# A helical minibinder on a cupin domain

The surface covered here is a patchwork of short strands and the loops between them, with histidines, lysines and prolines among its side chains. It belongs to a cupin domain-containing protein from Bacteroidota, and the binder is an 87-residue design with three helices and a short C-terminal tail. The structures and outcomes below all come from a model, and experiments might show something different.

Target sequence: MQIKIHDIEWKTGKVKGFLAKELLNLENGSLKLISAEPGNSYPMHTHPDKTEFAYVLEGHPQFKIGSSTYESSPGDCFIFPQKEHHAIINHTGGNCLMLIGAIKSV

Starting binder: SLAELYELALDKLTEEVLPILEEVVEEEGENISPAMAERMARSAAEKQMREMLASFGITEPGFDPKAIEEKREEIEQMLLAMLDGQV

Folding the sequences together gives this model.
């Protein structure tokens, strides 16, 4: 089965400036394309039921994971372990694009 | 209101915790009623919420109203992120 990203519309959510295309939504995992508009942040939060990972496609988003803060470049990969607090910040003037995958706990 | 957002986020967190807790209970062979499992899940969710609020300097008992007001937007944004579920 092929998924063509241009056939999927961008969806907004409750966090300003973050849009998503849901590429895969399986019982035990998911994959989304996330666009972070300039000057917007996804606040610190956590997930009790899943581990997430981020792969940076475009831009230089800043990641906060636990007590650590990381700058990034395209090609960088980050893990948001289950229950670990994380945030994503686009402090730049351009869009940031990333893949966000999740693996659900048993 | 902030209180309404808090309750919505707590409900969602309880729903996320419940299947994890039910799996652990089943694996250990304990016989817990559905009502008890729900209460345990909500208690665990409340603990996690308190830990998140503590990261903003809002600690027990009774949450300082002045500290809440100083951090209102940050708390609101955190609650919205929990309800959003995109990331």
């Amino acid at each position: 089965m092929q998924i063509k990203i241009h056939d999927i519309e961008w969806k907004t959510g409750k966090v300003k400036g973050f849009l998503a295309k849901e590429l895969l939504n399986l019982e035990n995992g998911s994959l989304k394309l996330i666009s972070a508009e300039p000057g917007n942040s996804y606040p610190m939060h956590t997930h009790p039921d899943k581990t997430e990972f981020a792969y940076v496609l475009e831009g230089h988003p800043q990641f906060k994971i636990g007590s650590s803060t990381y700058e990034s470049s395209p090609g960088d990969c980050f893990i948001f372990p289950q229950k670990e607090h994380h945030a994503i910040i686009n402090h730049t003037g351009g869009n940031c694009l990333m893949l966000i995958g999740a693996i659900k706990s048993v | 209101s902030l209180a309404e957002l808090y309750e919505l986020a707590l409900d969602k967190l309880t729903e996320e915790v419940l299947p994890i807790l039910e799996e652990v209970v089943e694996e250990e062979g304990e016989n817990i009623s559905p009502a008890m499992a729900e209460r345990m899940a909500r208690s665990a969710a409340e603990k996690q919420m308190r830990e998140m609020l503590a990261s903003f300097g809002i600690t027990e008992p009774g949450f300082d109203p002045k500290a809440i007001e100083e951090k209102r937007e940050e708390i609101e944004q955190m609650l919205l992120a929990m309800l959003d579920g995109q990331v």

Each mutant is made from the best design so far, the incumbent, and is compared with it. Changes are always in the binder.

## The binder's helices and tail

The first mutant changes Q to M at position 48 and E to Y at position 51, both in helix 2, and predicted affinity decreases. Polar side chains give way to more hydrophobic ones, but the model cannot place either this mutant or the starting design reliably on the target, so there are no contacts to interpret.

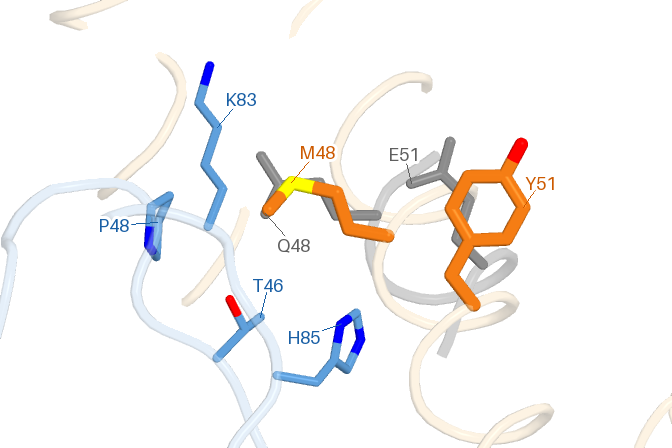
Q to M at position 48 and E to Y at position 51 near target T46, P48, K83 and H85, with old side chains gray, new ones orange and target residues blue. The close-ups each come from a single predicted structure, whose polar contacts are dashed; a bond that most other predictions lack is treated as absent in the text.

On its own, Q to H at position 48 is predicted to be harmless, though no help. Histidine keeps the site polar while adding a ring, and the binder's placement remains uncertain.

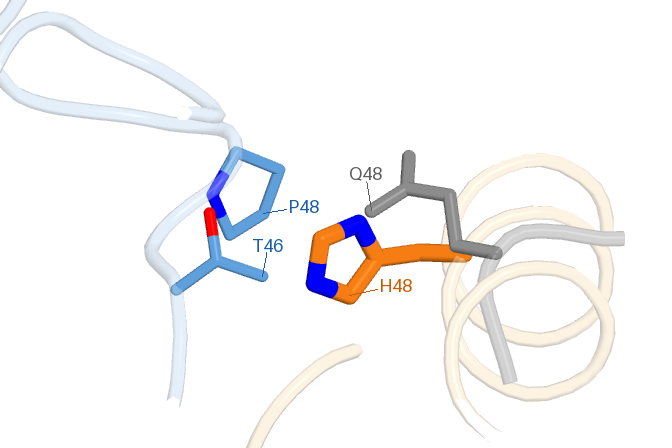
Q to H at position 48, with target T46 and P48.

Combining E to Y at position 16 in helix 1 with D to L at position 84 in helix 3 is predicted to diminish binding. Both changes remove a negative charge. Without a dependable pose, I cannot say which matters.

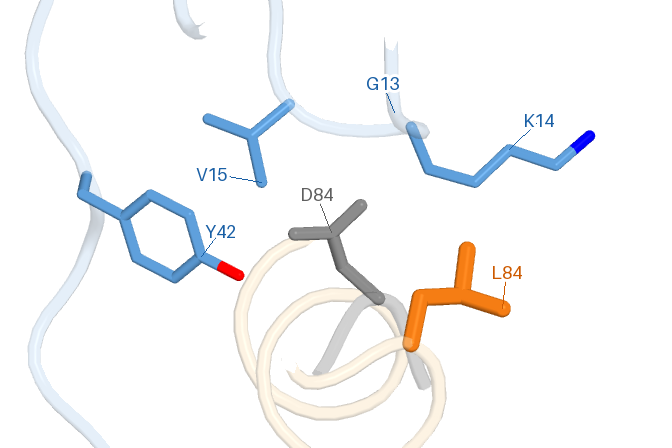
D to L at position 84, with target G13, K14, V15 and Y42.

Next come L to R at position 80, L to F at position 83 and Q to E at position 86, a set predicted to be damaging. It brings new charges and an aromatic ring to the end of helix 3 and the tail, and the docking stays unresolved.

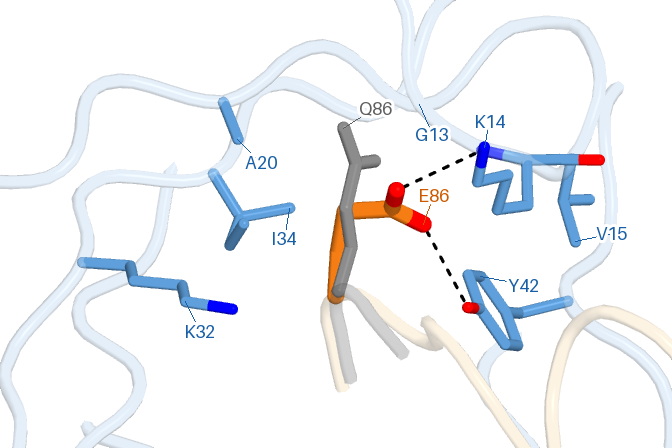
Q to E at position 86, with target K14, A20, K32 and Y42 among the residues drawn.

With L to E at position 80 and A to N at position 81, predicted affinity falls. Asparagine suits a helix less well than alanine, which may contribute, but no trustworthy interface is available to check against.

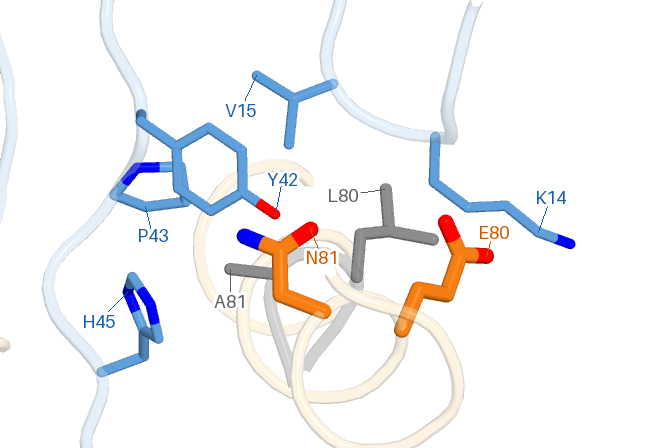
L to E at position 80 and A to N at position 81, with target K14, Y42, P43 and H45.

The mutant with L to I at position 13, D to N at position 84 and Q to N at position 86 is predicted to be harmful. These are conservative changes, although one removes a charge, and the unsettled pose offers no explanation.

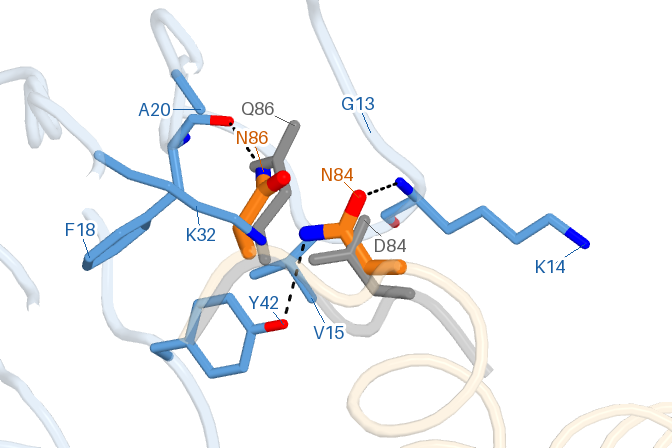
D to N at position 84 and Q to N at position 86, with target K14, V15, K32 and Y42.

Together, I to A at position 20, L to E at position 80 and Q to N at position 86 are predicted to be tolerated. The last two also appear in mutants that fare worse, a reminder that a group's result cannot be assigned to each member. The pose is still uncertain, and the starting design remains the incumbent.

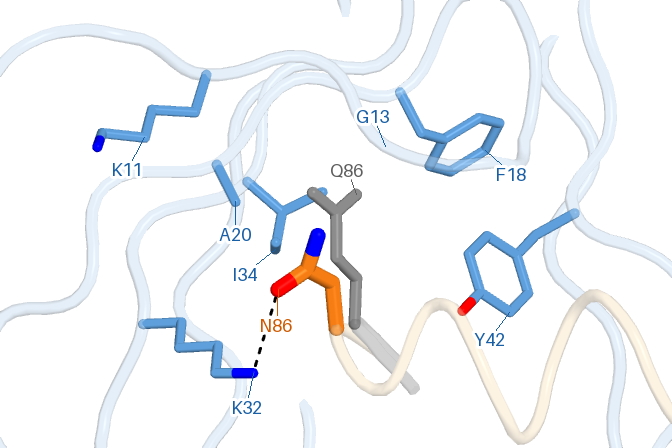
Q to N at position 86, with target F18, A20, K32 and Y42.

## Helix 3, the tail and the loop around target T46

M to Q at position 82, in helix 3, is predicted to boost binding, and this mutant becomes the incumbent. The model now places the binder with confidence, and the new glutamine hydrogen-bonds to the backbone of target T46. Glutamine has about the reach of methionine but ends in an amide, which plausibly suits the exposed polar backbone of a loop and helps fix the binder in place.

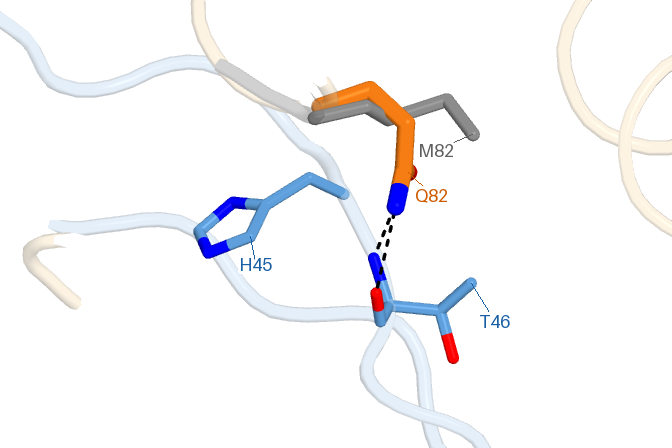
M to Q at position 82, with target H45 and T46.

Changing Q to D at position 82, D to I at position 84 and Q to W at position 86 is predicted to be severely damaging. The pose dissolves into uncertainty again. In the incumbent, binder Q82 bonds to target T46, while binder D84 lies against target G13, K14, V15 and Y42, hydrogen-bonding to the K14 backbone and to Y42. Binder Q86 touches target A20 and Y42, and its backbone bonds to target K32 and Y42. Isoleucine cannot supply the aspartate's side-chain bonds, though any of the changes could share the blame.

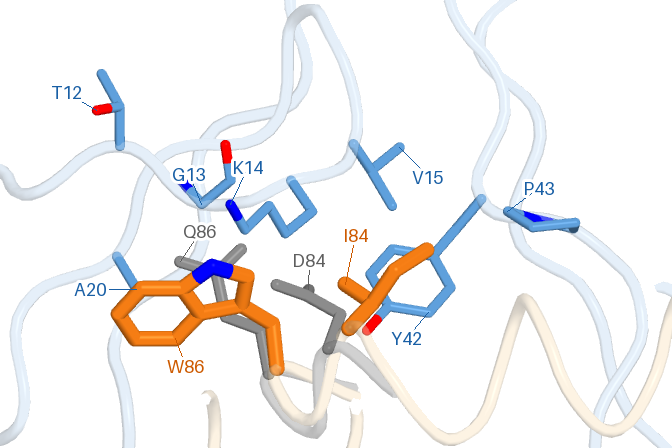
D to I at position 84 and Q to W at position 86, with target G13, K14, V15, A20 and Y42.

When I goes to V at position 20, in helix 1, predicted affinity increases, and the valine is carried forward. Isoleucine touches target P48, D49 and V106, whereas valine, one carbon smaller, keeps only D49. Lost contacts do not explain a gain, though a smaller side chain may let the helix settle more comfortably.

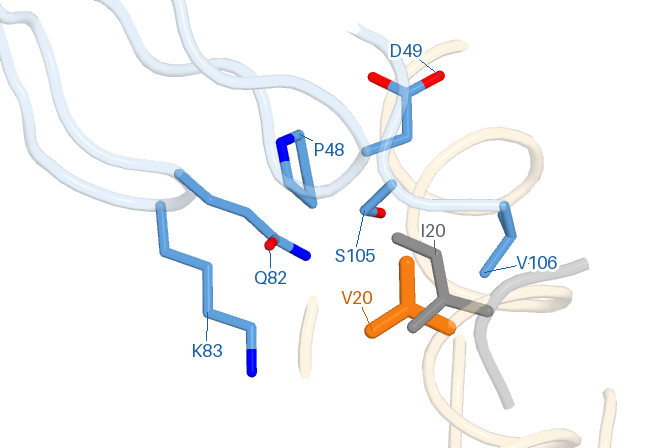
I to V at position 20, with target P48, D49 and V106.

A to E at position 81, paired with Q to F at position 86, is predicted to diminish binding sharply. The model loses its hold on the pose. The incumbent's A81 nestles against target Y42, P43 and H45, where a long, charged side chain may not fit. Phenylalanine might also disturb the tail's backbone bonds to target K32 and Y42, and the two effects cannot be separated.

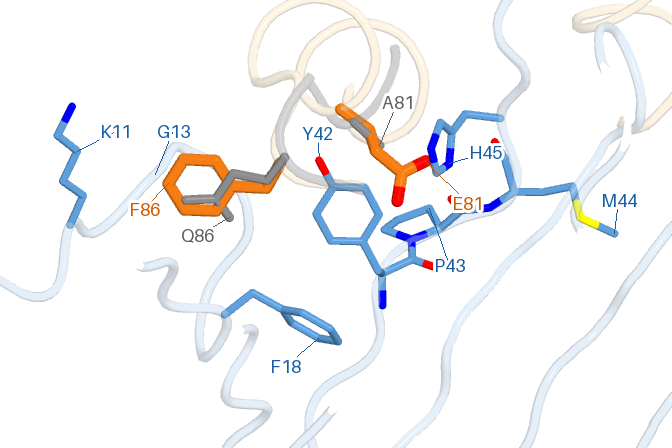
A to E at position 81 and Q to F at position 86, with target Y42, P43, M44 and H45.

## Around target P48, K83 and H85

The pair V to W at position 17 and Q to D at position 48 is predicted to be advantageous, making a new incumbent. The valine touches only target P48, and the broad tryptophan ring extends that contact to target K83. Where the glutamine merely grazes target T46, P48 and H85, the shorter aspartate sits against T46 and H85 and hydrogen-bonds to the histidine. Binder L13 also gains target T46, and binder V20 gains target P48. The whole patch seems to close up, but neither change can claim the credit alone.

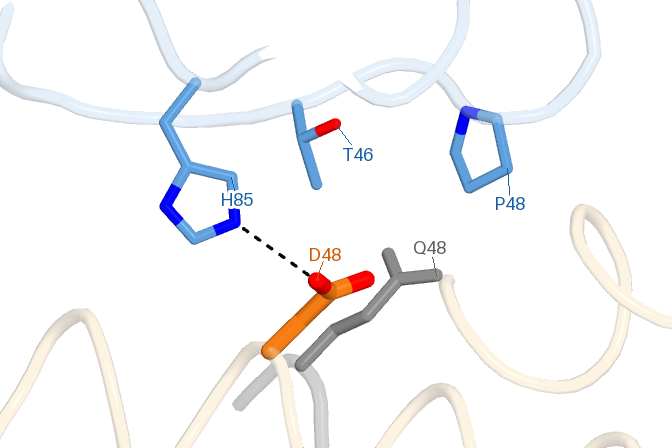
Q to D at position 48, with target T46, P48 and H85.

S to Y at position 55, in helix 2, leaves predicted affinity essentially unchanged. Serine has no lasting target contact, while tyrosine reaches target M44 and hydrogen-bonds to target K64. Meanwhile binder D48 loses its bond to target H85, so gain and loss may cancel. The serine stays.

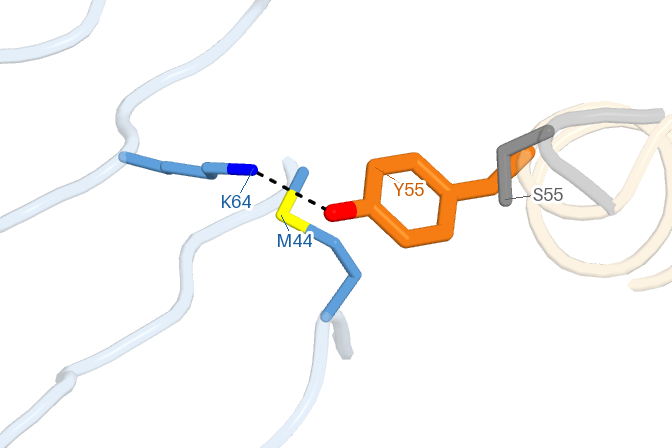
S to Y at position 55, with target M44 and K64.

For Q to R at position 82 with L to T at position 83, predicted affinity decreases steeply. Arginine still bonds to the target T46 backbone, and threonine swaps the leucine's nonpolar contact with target K14 for a hydrogen bond. However, binder L13 and D48 both come away from target T46, and D48 loses its bond to target H85. I suspect the new side chains shift the binder's seating, at a cost that these polar contacts cannot repay.

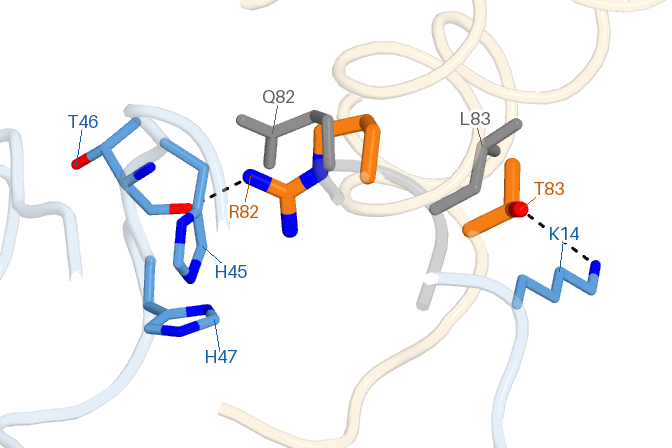
Q to R at position 82 and L to T at position 83, with target K14, H45, T46 and H47.

L to E at position 13 is predicted to be harmful. Leucine covers target T46 and P48, but glutamate keeps only P48. Binder V20 also slips off target P48, and binder D48 loses both its contact with target T46 and its bond to target H85. A carboxylate is probably a poor substitute for a hydrophobic side chain that supports this patch.

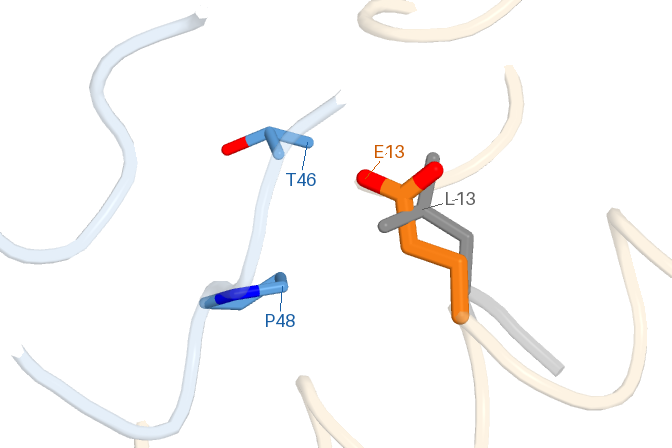
L to E at position 13, with target T46 and P48.

Three changes together, L to A at position 8, V to E at position 24 and F to I at position 56, are predicted to be helpful, and all pass into the incumbent. The valine has no steady partner on the target, whereas the glutamate forms a salt bridge with target K83. Binder M78 also picks up target P43. The charge pair is the most visible explanation, but positions 8 and 56, with no persistent target contact before or after, could act through the binder's own fold.

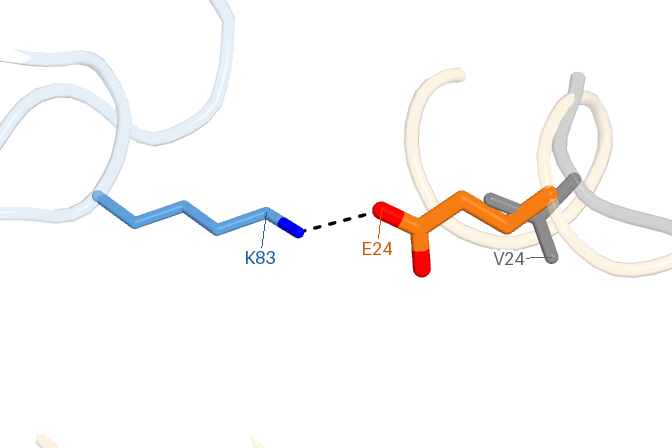
V to E at position 24, with target K83.

## Positions along the rim and the tail

On this background, S to Y at position 55 is predicted to be harmless and is not kept. The serine only brushes target M44, while tyrosine rests on both M44 and H85 of the target, and binder Q82 gains contact with target H45. Binder D48 trades its side-chain bond to target H85 for one through its backbone. As before, the added contact brings no predicted benefit.

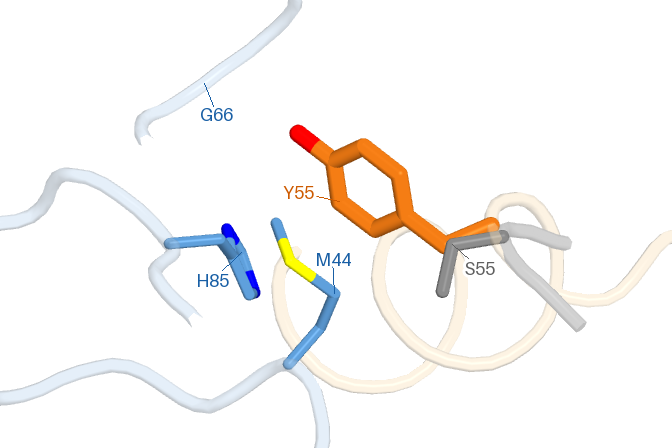
S to Y at position 55, with target M44, G66 and H85.

Shortening Q to N at position 86 is predicted to be tolerated, and the incumbent stands. Asparagine keeps the contact with target A20 and bonds to target K32 through its side chain instead of its backbone. It gives up target Y42, which the backbone of binder V87 takes over, so the tail appears able to rearrange. Binder L13, V20 and D48 lose their links to target T46, P48 and H85 respectively, evidently without much net cost here.

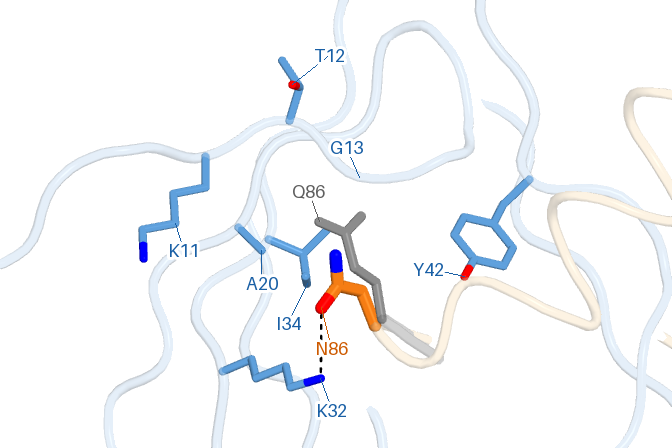
Q to N at position 86, with target A20, K32, I34 and Y42.

The combination of W to V at position 17, V to I at position 20 and S to N at position 55 is predicted to be highly damaging. Position 17 loses target K83, position 20 loses target P48, and position 55 exchanges a faint touch on target M44 for one on H85. Binder D48 parts from target H85 and binder D84 from target V15, despite new tail contacts with target I34 and H86. The result fits the earlier gains from mutants carrying W17 and V20, although the asparagine may contribute.

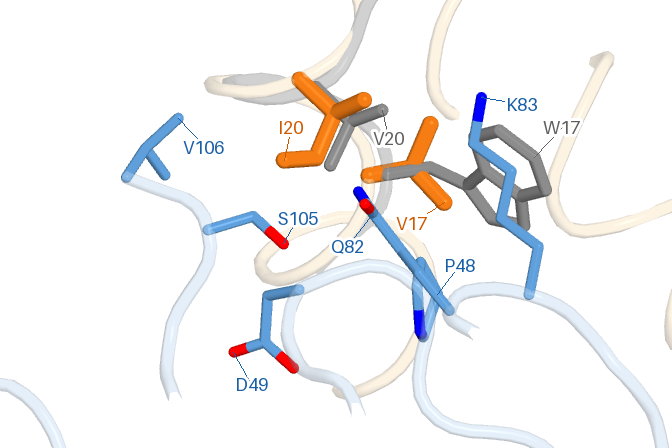
W to V at position 17 and V to I at position 20, with target P48, D49, K83 and V106.

## What the target asks of a binder

The best design is the last incumbent, carrying A8, W17, V20, E24, D48, I56 and Q82. Its modelled interface is confident, and its predicted affinity is far above that of the start.

Final binder: SLAELYEAALDKLTEEWLPVLEEEVEEEGENISPAMAERMARSAAEKDMREMLASIGITEPGFDPKAIEEKREEIEQMLLAQLDGQV

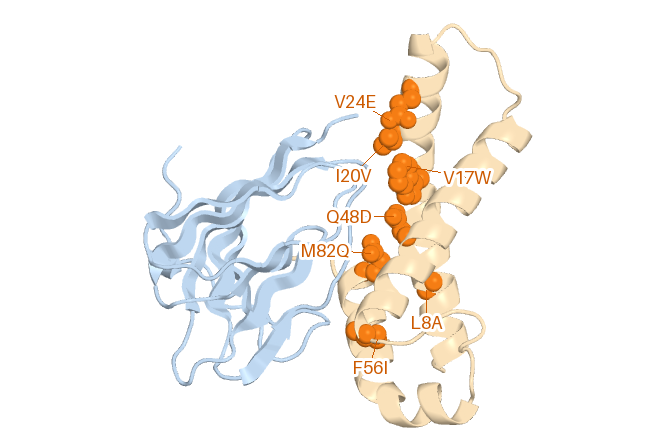
The final complex, with the target pale blue, the binder pale orange and side chains that differ from the start as orange spheres.

The predictions favor a binder that grips the target loop around T46 and P48 with both polar and hydrophobic groups. Single changes support glutamine at binder position 82 for the T46 backbone, leucine at 13 for T46 and P48, and valine over isoleucine at 20. Grouped changes support, less directly, tryptophan at 17 against target P48 and K83, glutamate at 24 opposite K83, and aspartate at 48 beside target H85.

At the other end, the predictions favor keeping a small A81 against target Y42 and P43, L83 against target K14, and D84 bonded to K14 and Y42, though these were only altered in groups. Either glutamine or asparagine serves at binder position 86. The tail ends with V87 among target I34, Y42, I88 and I100, a contact no mutant tests directly.

What the predictions disfavor is glutamate at binder position 13, and combinations that put a charge at 81 or 82 or an aromatic ring at 86. Tyrosine at 55 adds contact without adding predicted affinity, so a change is best judged by how the whole interface settles around it.